# Side-chain changes in a minibinder against KGP29_04770

The target was the nucleoid-associated protein KGP29_04770 from Pseudomonadota.

Target sequence: MDIKMLMRQAQEMQKKMQKIQEDLANQEFEGSSAGGMIKINITGAGLTKKIFIDPSLINKDEKEILEDLLIAAFNDAKKRADDGSSDTMRSATSGLQLPPGFKL

Starting binder sequence: SPSPVFILKTINIEILLLFLGFVQKVAAGGLSRAERRAEAEKVRAAMRRALERARRAVRDVPPEERRELLRRVRESFEALDEIMEEVVELD

The predicted pose of the binder on its target:
Amino acid sequence: MDIKMLMRQAQEMQKKMQKIQEDLANQEFEGSSAGGMIKINITGAGLTKKIFIDPSLINKDEKEILEDLLIAAFNDAKKRADDGSSDTMRSATSGLQLPPGFKL
Amino acid sequence: SPSPVFILKTINIEILLLFLGFVQKVAAGGLSRAERRAEAEKVRAAMRRALERARRAVRDVPPEERRELLRRVRESFEALDEIMEEVVELD
């Protein structure tokens, strides 16, 4: 690694990394279950933004089924947020020369 | 609440930002080797505190996943720490 190159690039890299940190926290991801009849949007930071439940699933006699499908949709949203955040970070840093041995 | 994976990614970015702050301060010039070492020690302490937060964030994660998540952050810290020592010793 050329330390002089690192010193010249440090300010630009800092600005890019600060923006990536902000973008990851606020990026929205959608999880689903029951073929899309339940959709849940969360941010990378885990803030829930929206819940959609198809009216056909609203049945007082099938409460446990709805609860299970909601759990599945939330878990799917969390997985997509983790995977999508990794993809965003990888894409955003693909043109950067990160310090040797440092991995995001 | 954010996942352990997200928390560790943000901590890894924080460690990089601390390192870059050190590099920029040295690049601005005017620091003796002793002053660069003092600054590196201050930054290293902040990085260690961030690593401790990573350990707490994964305390309830299954052991095999926890070991992998922490290994990635520790390796990043060690790599940047090594570069900080090179920067301290520059003439």
């Amino acid at each position: 690694m050329d330390i002089k190159m690192l010193m010249r690039q440090a300010q630009e890299m800092q600005k890019k990394m600060q923006k990536i940190q902000e973008d990851l926290a606020n990026q929205e991801f959608e999880g689903s279950s029951a073929g899309g009849m339940i959709k849940i949007n969360i941010t990378g930071a885990g803030l829930t933004k929206k819940i959609f439940i198809d009216p056909s699933l609203i049945n007082k006699d099938e409460k446990e089924i709805l609860e299970d499908l909601l759990i599945a949709a939330f878990n799917d949203a969390k997985k997509r947020a983790d995977d999508g955040s990794s993809d965003t970070m990888r894409s955003a840093t693909s043109g950067l020369q990160l310090p040797p041995g440092f991995k995001l | 609440s954010p996942s352990p994976v997200f928390i560790l990614k943000t901590i890894n970015i924080e460690i990089l930002l601390l390192f870059l702050g050190f590099v920029q301060k040295v690049a601005a010039g005017g620091l003796s080797r002793a002053e660069r070492r003092a600054e590196a020690e201050k930054v290293r302490a902040a990085m260690r505190r961030a690593l401790e937060r990573a350990r707490r964030a994964v305390r309830d994660v299954p052991p095999e996943e926890r070991r992998e998540l922490l290994r990635r952050v520790r390796e990043s810290f060690e790599a940047l720490d090594e570069i900080m020592e090179e920067v301290v010793e520059l003439d």

Every structure and effect described here was computed, and none was confirmed by experiment.

## The binder's first helix and its neighbours

The first step combined I13Q and V23Q, and the design was predicted to bind far more weakly than the start. Binder Ile13 had rested against target Met17, Gln21 and Met89, and binder Val23 against target Leu6, Met7 and Ala10. Polar amides probably suited these largely nonpolar patches poorly, although the variant could not be placed reliably on the target.

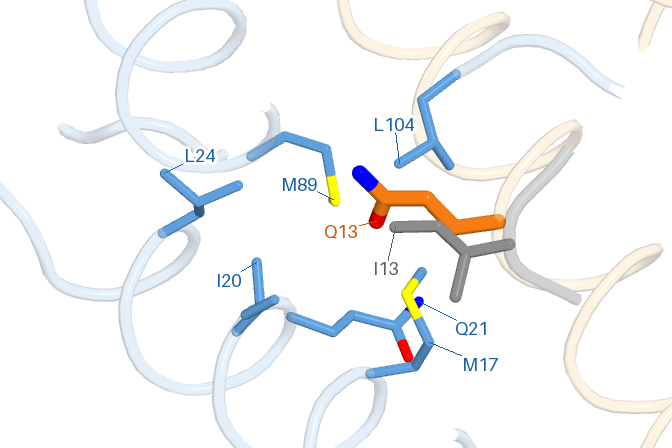
I13Q near target Met17, Gln21 and Met89, with the old side chain gray, the new one orange and target residues blue. Dashes in these pictures mark polar contacts in a single prediction; the description keeps to bonds found in a majority of the models.

Together, L17F, E86T and L90K underperformed in silico. Binder Phe17 added target Met17 to its contacts and binder Thr86 stayed on target Ile3, but lysine at position 90 largely gave up leucine's hold on target Ile3 and Met7. Either that loss or the bulkier ring may have been responsible.

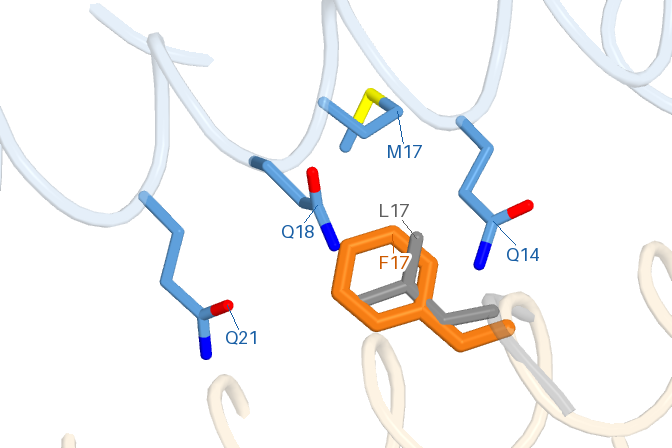
L17F beside target Gln14, Met17 and Gln18.

K9R, F19M and G21Q left predicted binding about the same and were not kept. Arginine preserved the hydrogen bond to target Ser86, methionine still met target Leu6 and Pro99, and glutamine only grazed target Gln14, so the interface chemistry changed little.

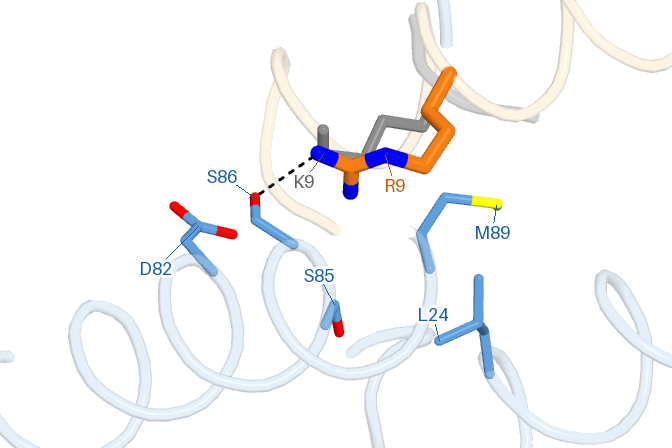
K9R near target Ser86 and Met89.

With F19W, Q24Y and S76F, the design was less likely to bind, by the model. Tryptophan lost target Pro99, and tyrosine lost target Ala10 and the hydrogen bond to Gln14. In the binder's third helix, Phe76 spread over target Pro99, Gly101 and Phe102, without serine's bond to the Lys103 backbone. The larger rings may have crowded the interface.

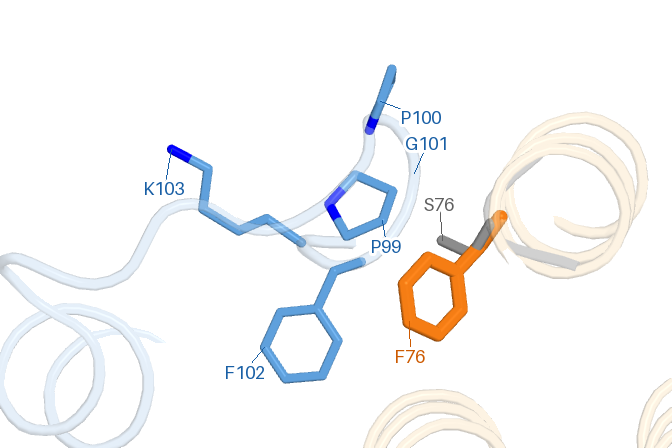
S76F beside target Pro99, Gly101, Phe102 and Lys103.

The pair E14L and L17F was expected to hurt. Binder position 14 went from brushing target Gln21 to no lasting contact. Binder Phe17 again reached target Met17, while binder Lys9 again lost target Met89, suggesting that the ring disturbed packing further along the helix.

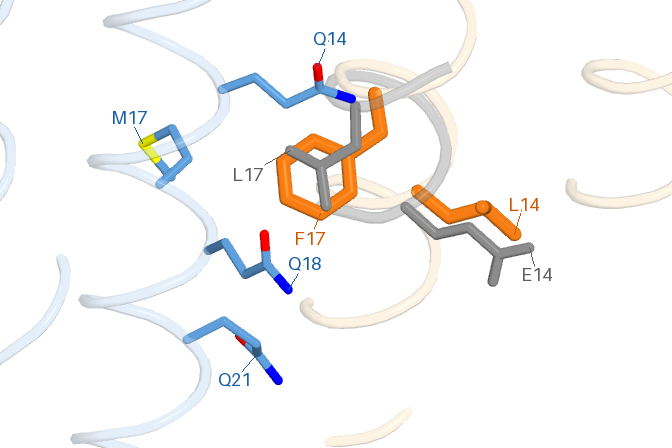
L17F and E14L with target Gln14, Met17, Gln18 and Gln21.

F6I with L16I made no appreciable difference in silico. Binder residue 6 traded target Leu24, Ala25, Gly44 and Ala45 for Asp82, while binder Ile16 retained target Met17, Pro99 and Phe102. An aromatic ring at position 6 therefore seemed dispensable here.

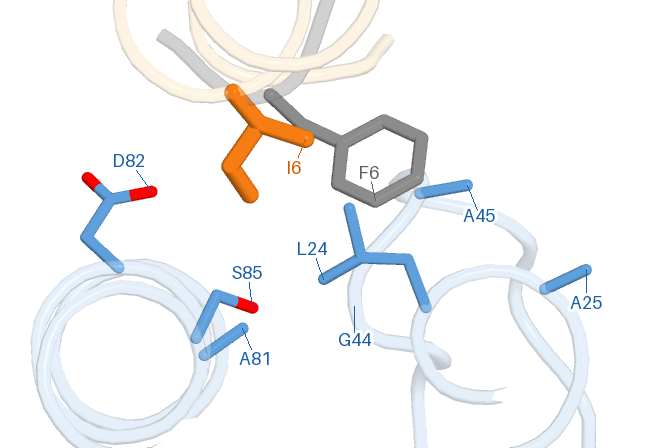
F6I among target Leu24, Ala25, Gly44, Ala45 and Asp82.

The next step, I13V, L16I and L90I, was also predicted to be neutral. The shorter binder Val13 no longer reached target Met89, but both isoleucines kept their predecessors' partners. All three positions stayed aliphatic, which may explain the tolerance.

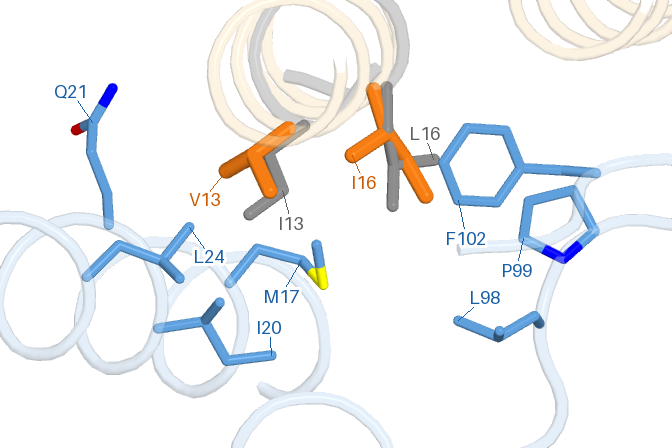
I13V and L16I near target Met17, Gln21, Pro99 and Phe102.

F6Y and A79V were expected neither to help nor to hurt, so the start remained the parent sequence. Tyrosine occupied much the same site as phenylalanine, losing target Ala25. Binder Val79 added target Phe102 to its contact with Gly101, while binder Asn12 lost that same phenylalanine, perhaps an even exchange.

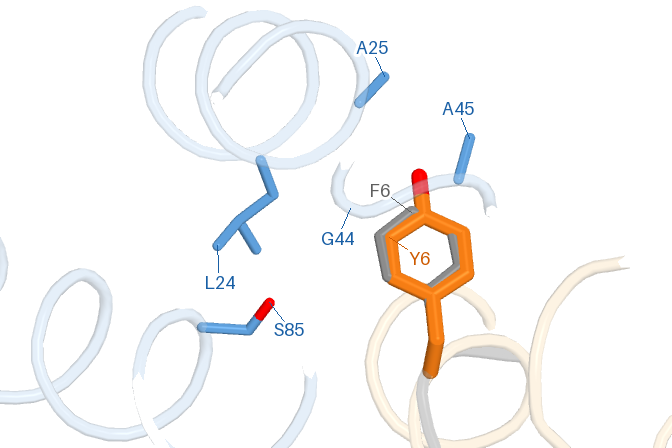
F6Y beside target Leu24, Ala25, Gly44 and Ala45.

## The target's C-terminal loop and the adjoining helix face

A design carrying L69R and S76A was predicted to bind more tightly and became the parent sequence. Binder position 69 had no stable target contact before or after. Binder Ala76 still lay against target Phe102, although the hydrogen bonds from binder Ser76 and Asn12 to the target Lys103 backbone disappeared. A small, helix-favoring methyl group may suit this spot, but the contacts did not explain the gain, and neither change was tested alone.

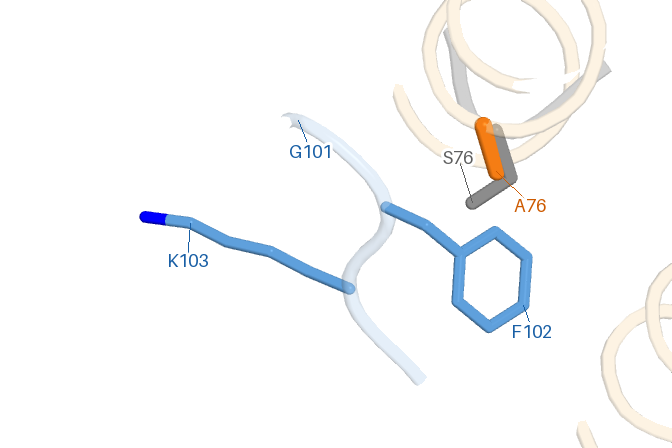
S76A beside target Gly101, Phe102 and Lys103.

Against this new parent, L16I and Q24L underperformed in silico. Binder Ile16 lost target Pro99, and binder Leu24 touched target Gln14 but could not hydrogen-bond to it. Since L16I had been tolerated in the earlier background, the missing bond was the likelier cause.

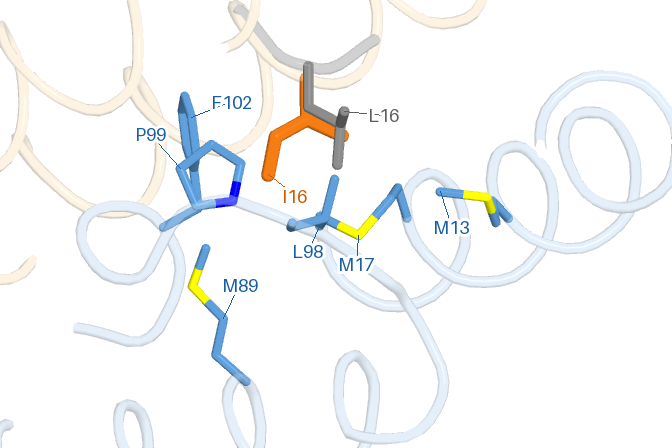
L16I among target Met17, Pro99 and Phe102.

F6V, L16F and L80M made binding much less likely, by the model. Binder Val6 retained only target Gly44, and binder Met80 lacked leucine's contacts with target Pro99 and Phe102. Binder Phe16 gained target Leu98, yet binder Phe19 and Ala79 also let go of that loop. Thinner packing at two separate sites plausibly added up.

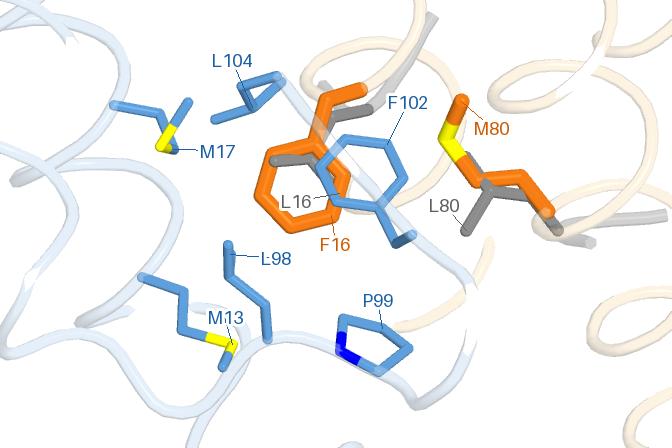
L16F and L80M near target Met17, Leu98, Pro99 and Phe102.

For I13Y with L16S, the prediction was far weaker binding, and no dependable arrangement of the complex emerged. Binder Ile13 and Leu16 had both covered target Met17, with the leucine also bridging to target Pro99 and Phe102. Serine was probably too small and polar for that role, though tyrosine may have contributed.

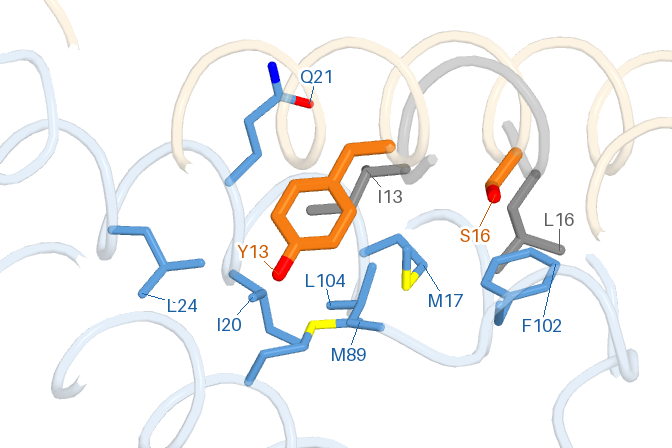
I13Y and L16S with target Met17, Gln21, Met89 and Phe102.

## Along the target's helices

Introducing K9F, V23I and R59A was expected to hurt greatly. The binder shifted, and its Phe9 settled among target Met17, Ile20, Gln21, Met89 and Leu104 without lysine's hydrogen bond to Ser86. Binder Ile23 kept target Met7 but lost Leu6 and Ala10, while binder position 59 stayed out of contact. The ring's new packing apparently did not compensate for these losses.

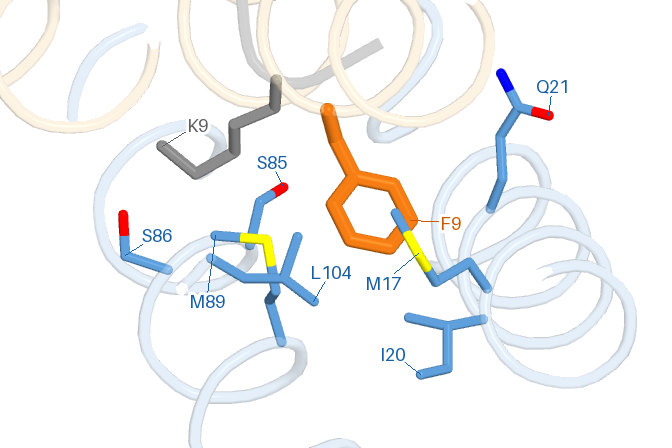
K9F among target Met17, Ile20, Ser86, Met89 and Leu104.

The combination of T10N, N12L and Q24K outperformed the parent sequence in silico and was carried forward. Binder Asn10 formed a hydrogen bond to target Gln21, which threonine had only skimmed, and binder Leu12 made a firmer contact with target Leu104. Binder Lys24 lost target Ala10 but preserved the Gln11 contact and the bond to Gln14. Polar groups thus met polar partners and leucine met leucine, a plausible source of a gain that could not be assigned to one change.

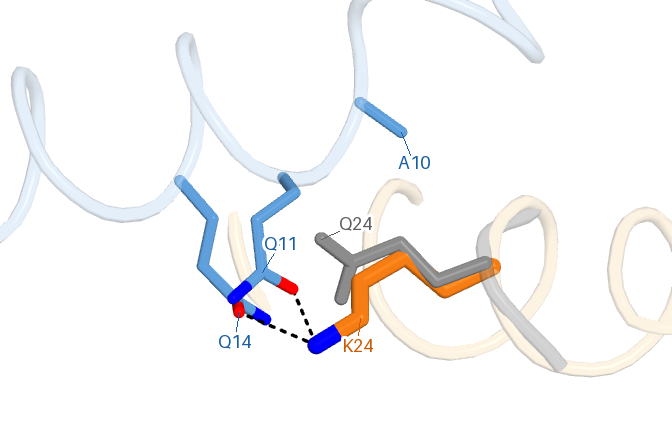
Q24K beside target Ala10, Gln11 and Gln14.

K9F, I13Y and L16F were predicted to bind about as well as the updated parent and were not adopted. In a shifted arrangement, binder Phe9 exchanged the bond to target Ser86 for a largely nonpolar patch including Ile20 and Leu24. Binder Tyr13 hydrogen-bonded to target Gln14, and binder Phe16 reached target Ala10 and Met13. The rings seemed to support an alternative fit, so none was prohibited in every setting.

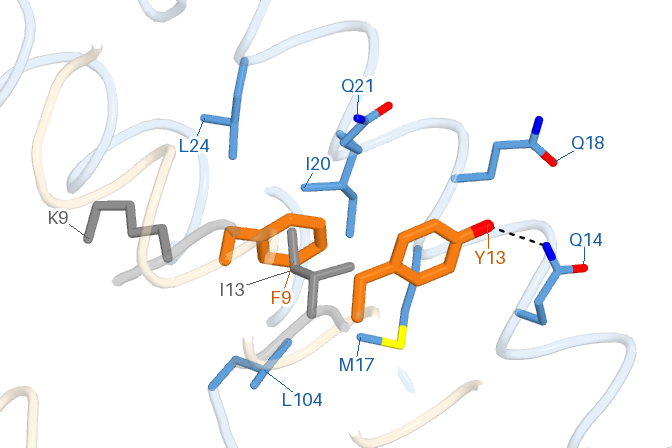
K9F and I13Y near target Gln14, Met17, Ile20 and Leu24.

Pairing F6Y with P62D gave a design predicted to bind more weakly. Tyrosine kept phenylalanine's partners, and binder loop position 62 had no persistent target contact in either form. Further away, binder Phe19 lost target Leu6, and binder Val23 and Val26 lost target Met7. The contacts at the changed sites did not explain this.

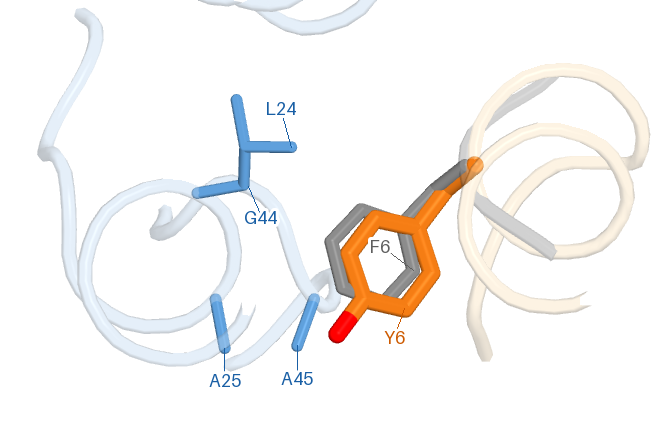
F6Y with target Leu24, Ala25, Gly44 and Ala45.

K9F together with V23I underperformed by a wide margin in silico. Binder Phe9 met target Ile20, Met89 and Leu104 without the Ser86 bond, and binder Ile23 again lost target Ala10. Because Phe9 had been tolerated alongside other rings, suspicion fell on the extra bulk at position 23, or on the pairing itself.

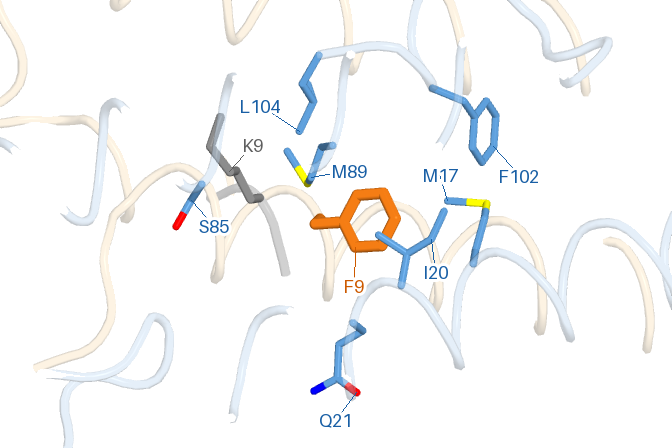
K9F near target Ile20, Met89 and Leu104.

## The interface as a whole

The best design overall carried T10N, N12L, Q24K, L69R and S76A, and was predicted to bind more tightly than the start.

Its sequence: SPSPVFILKNILIEILLLFLGFVKKVAAGGLSRAERRAEAEKVRAAMRRALERARRAVRDVPPEERRERLRRVREAFEALDEIMEEVVELD

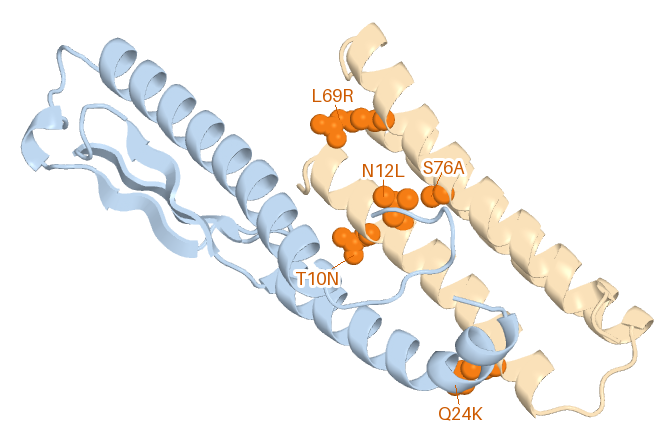
The final complex, with the target pale blue, the binder pale orange and the changed side chains as orange spheres.

The predictions favored a nonpolar stripe on the binder's first helix, where Ile13, Leu16, Leu17, Phe19, Leu20 and Val23 followed the target helix from Leu6 to Gln21. Binder Phe6 extended this surface to target Gly44 and Ala45, while binder Leu16, Leu80 and Ile83 held the target loop around Pro99. The preferred design also had a small alanine at position 76, leucine at 12, and hydrogen-bonding side chains at 9, 10 and 24, facing target Ser86, Gln21 and Gln14 respectively.

Because changes always came in groups, the cautions are inferences. The predictions argued against glutamine or serine within the nonpolar stripe, greater bulk at binder positions 17, 23 and 76, replacing binder Leu80, and any residue at position 24 that gives up the hydrogen bond to target Gln14.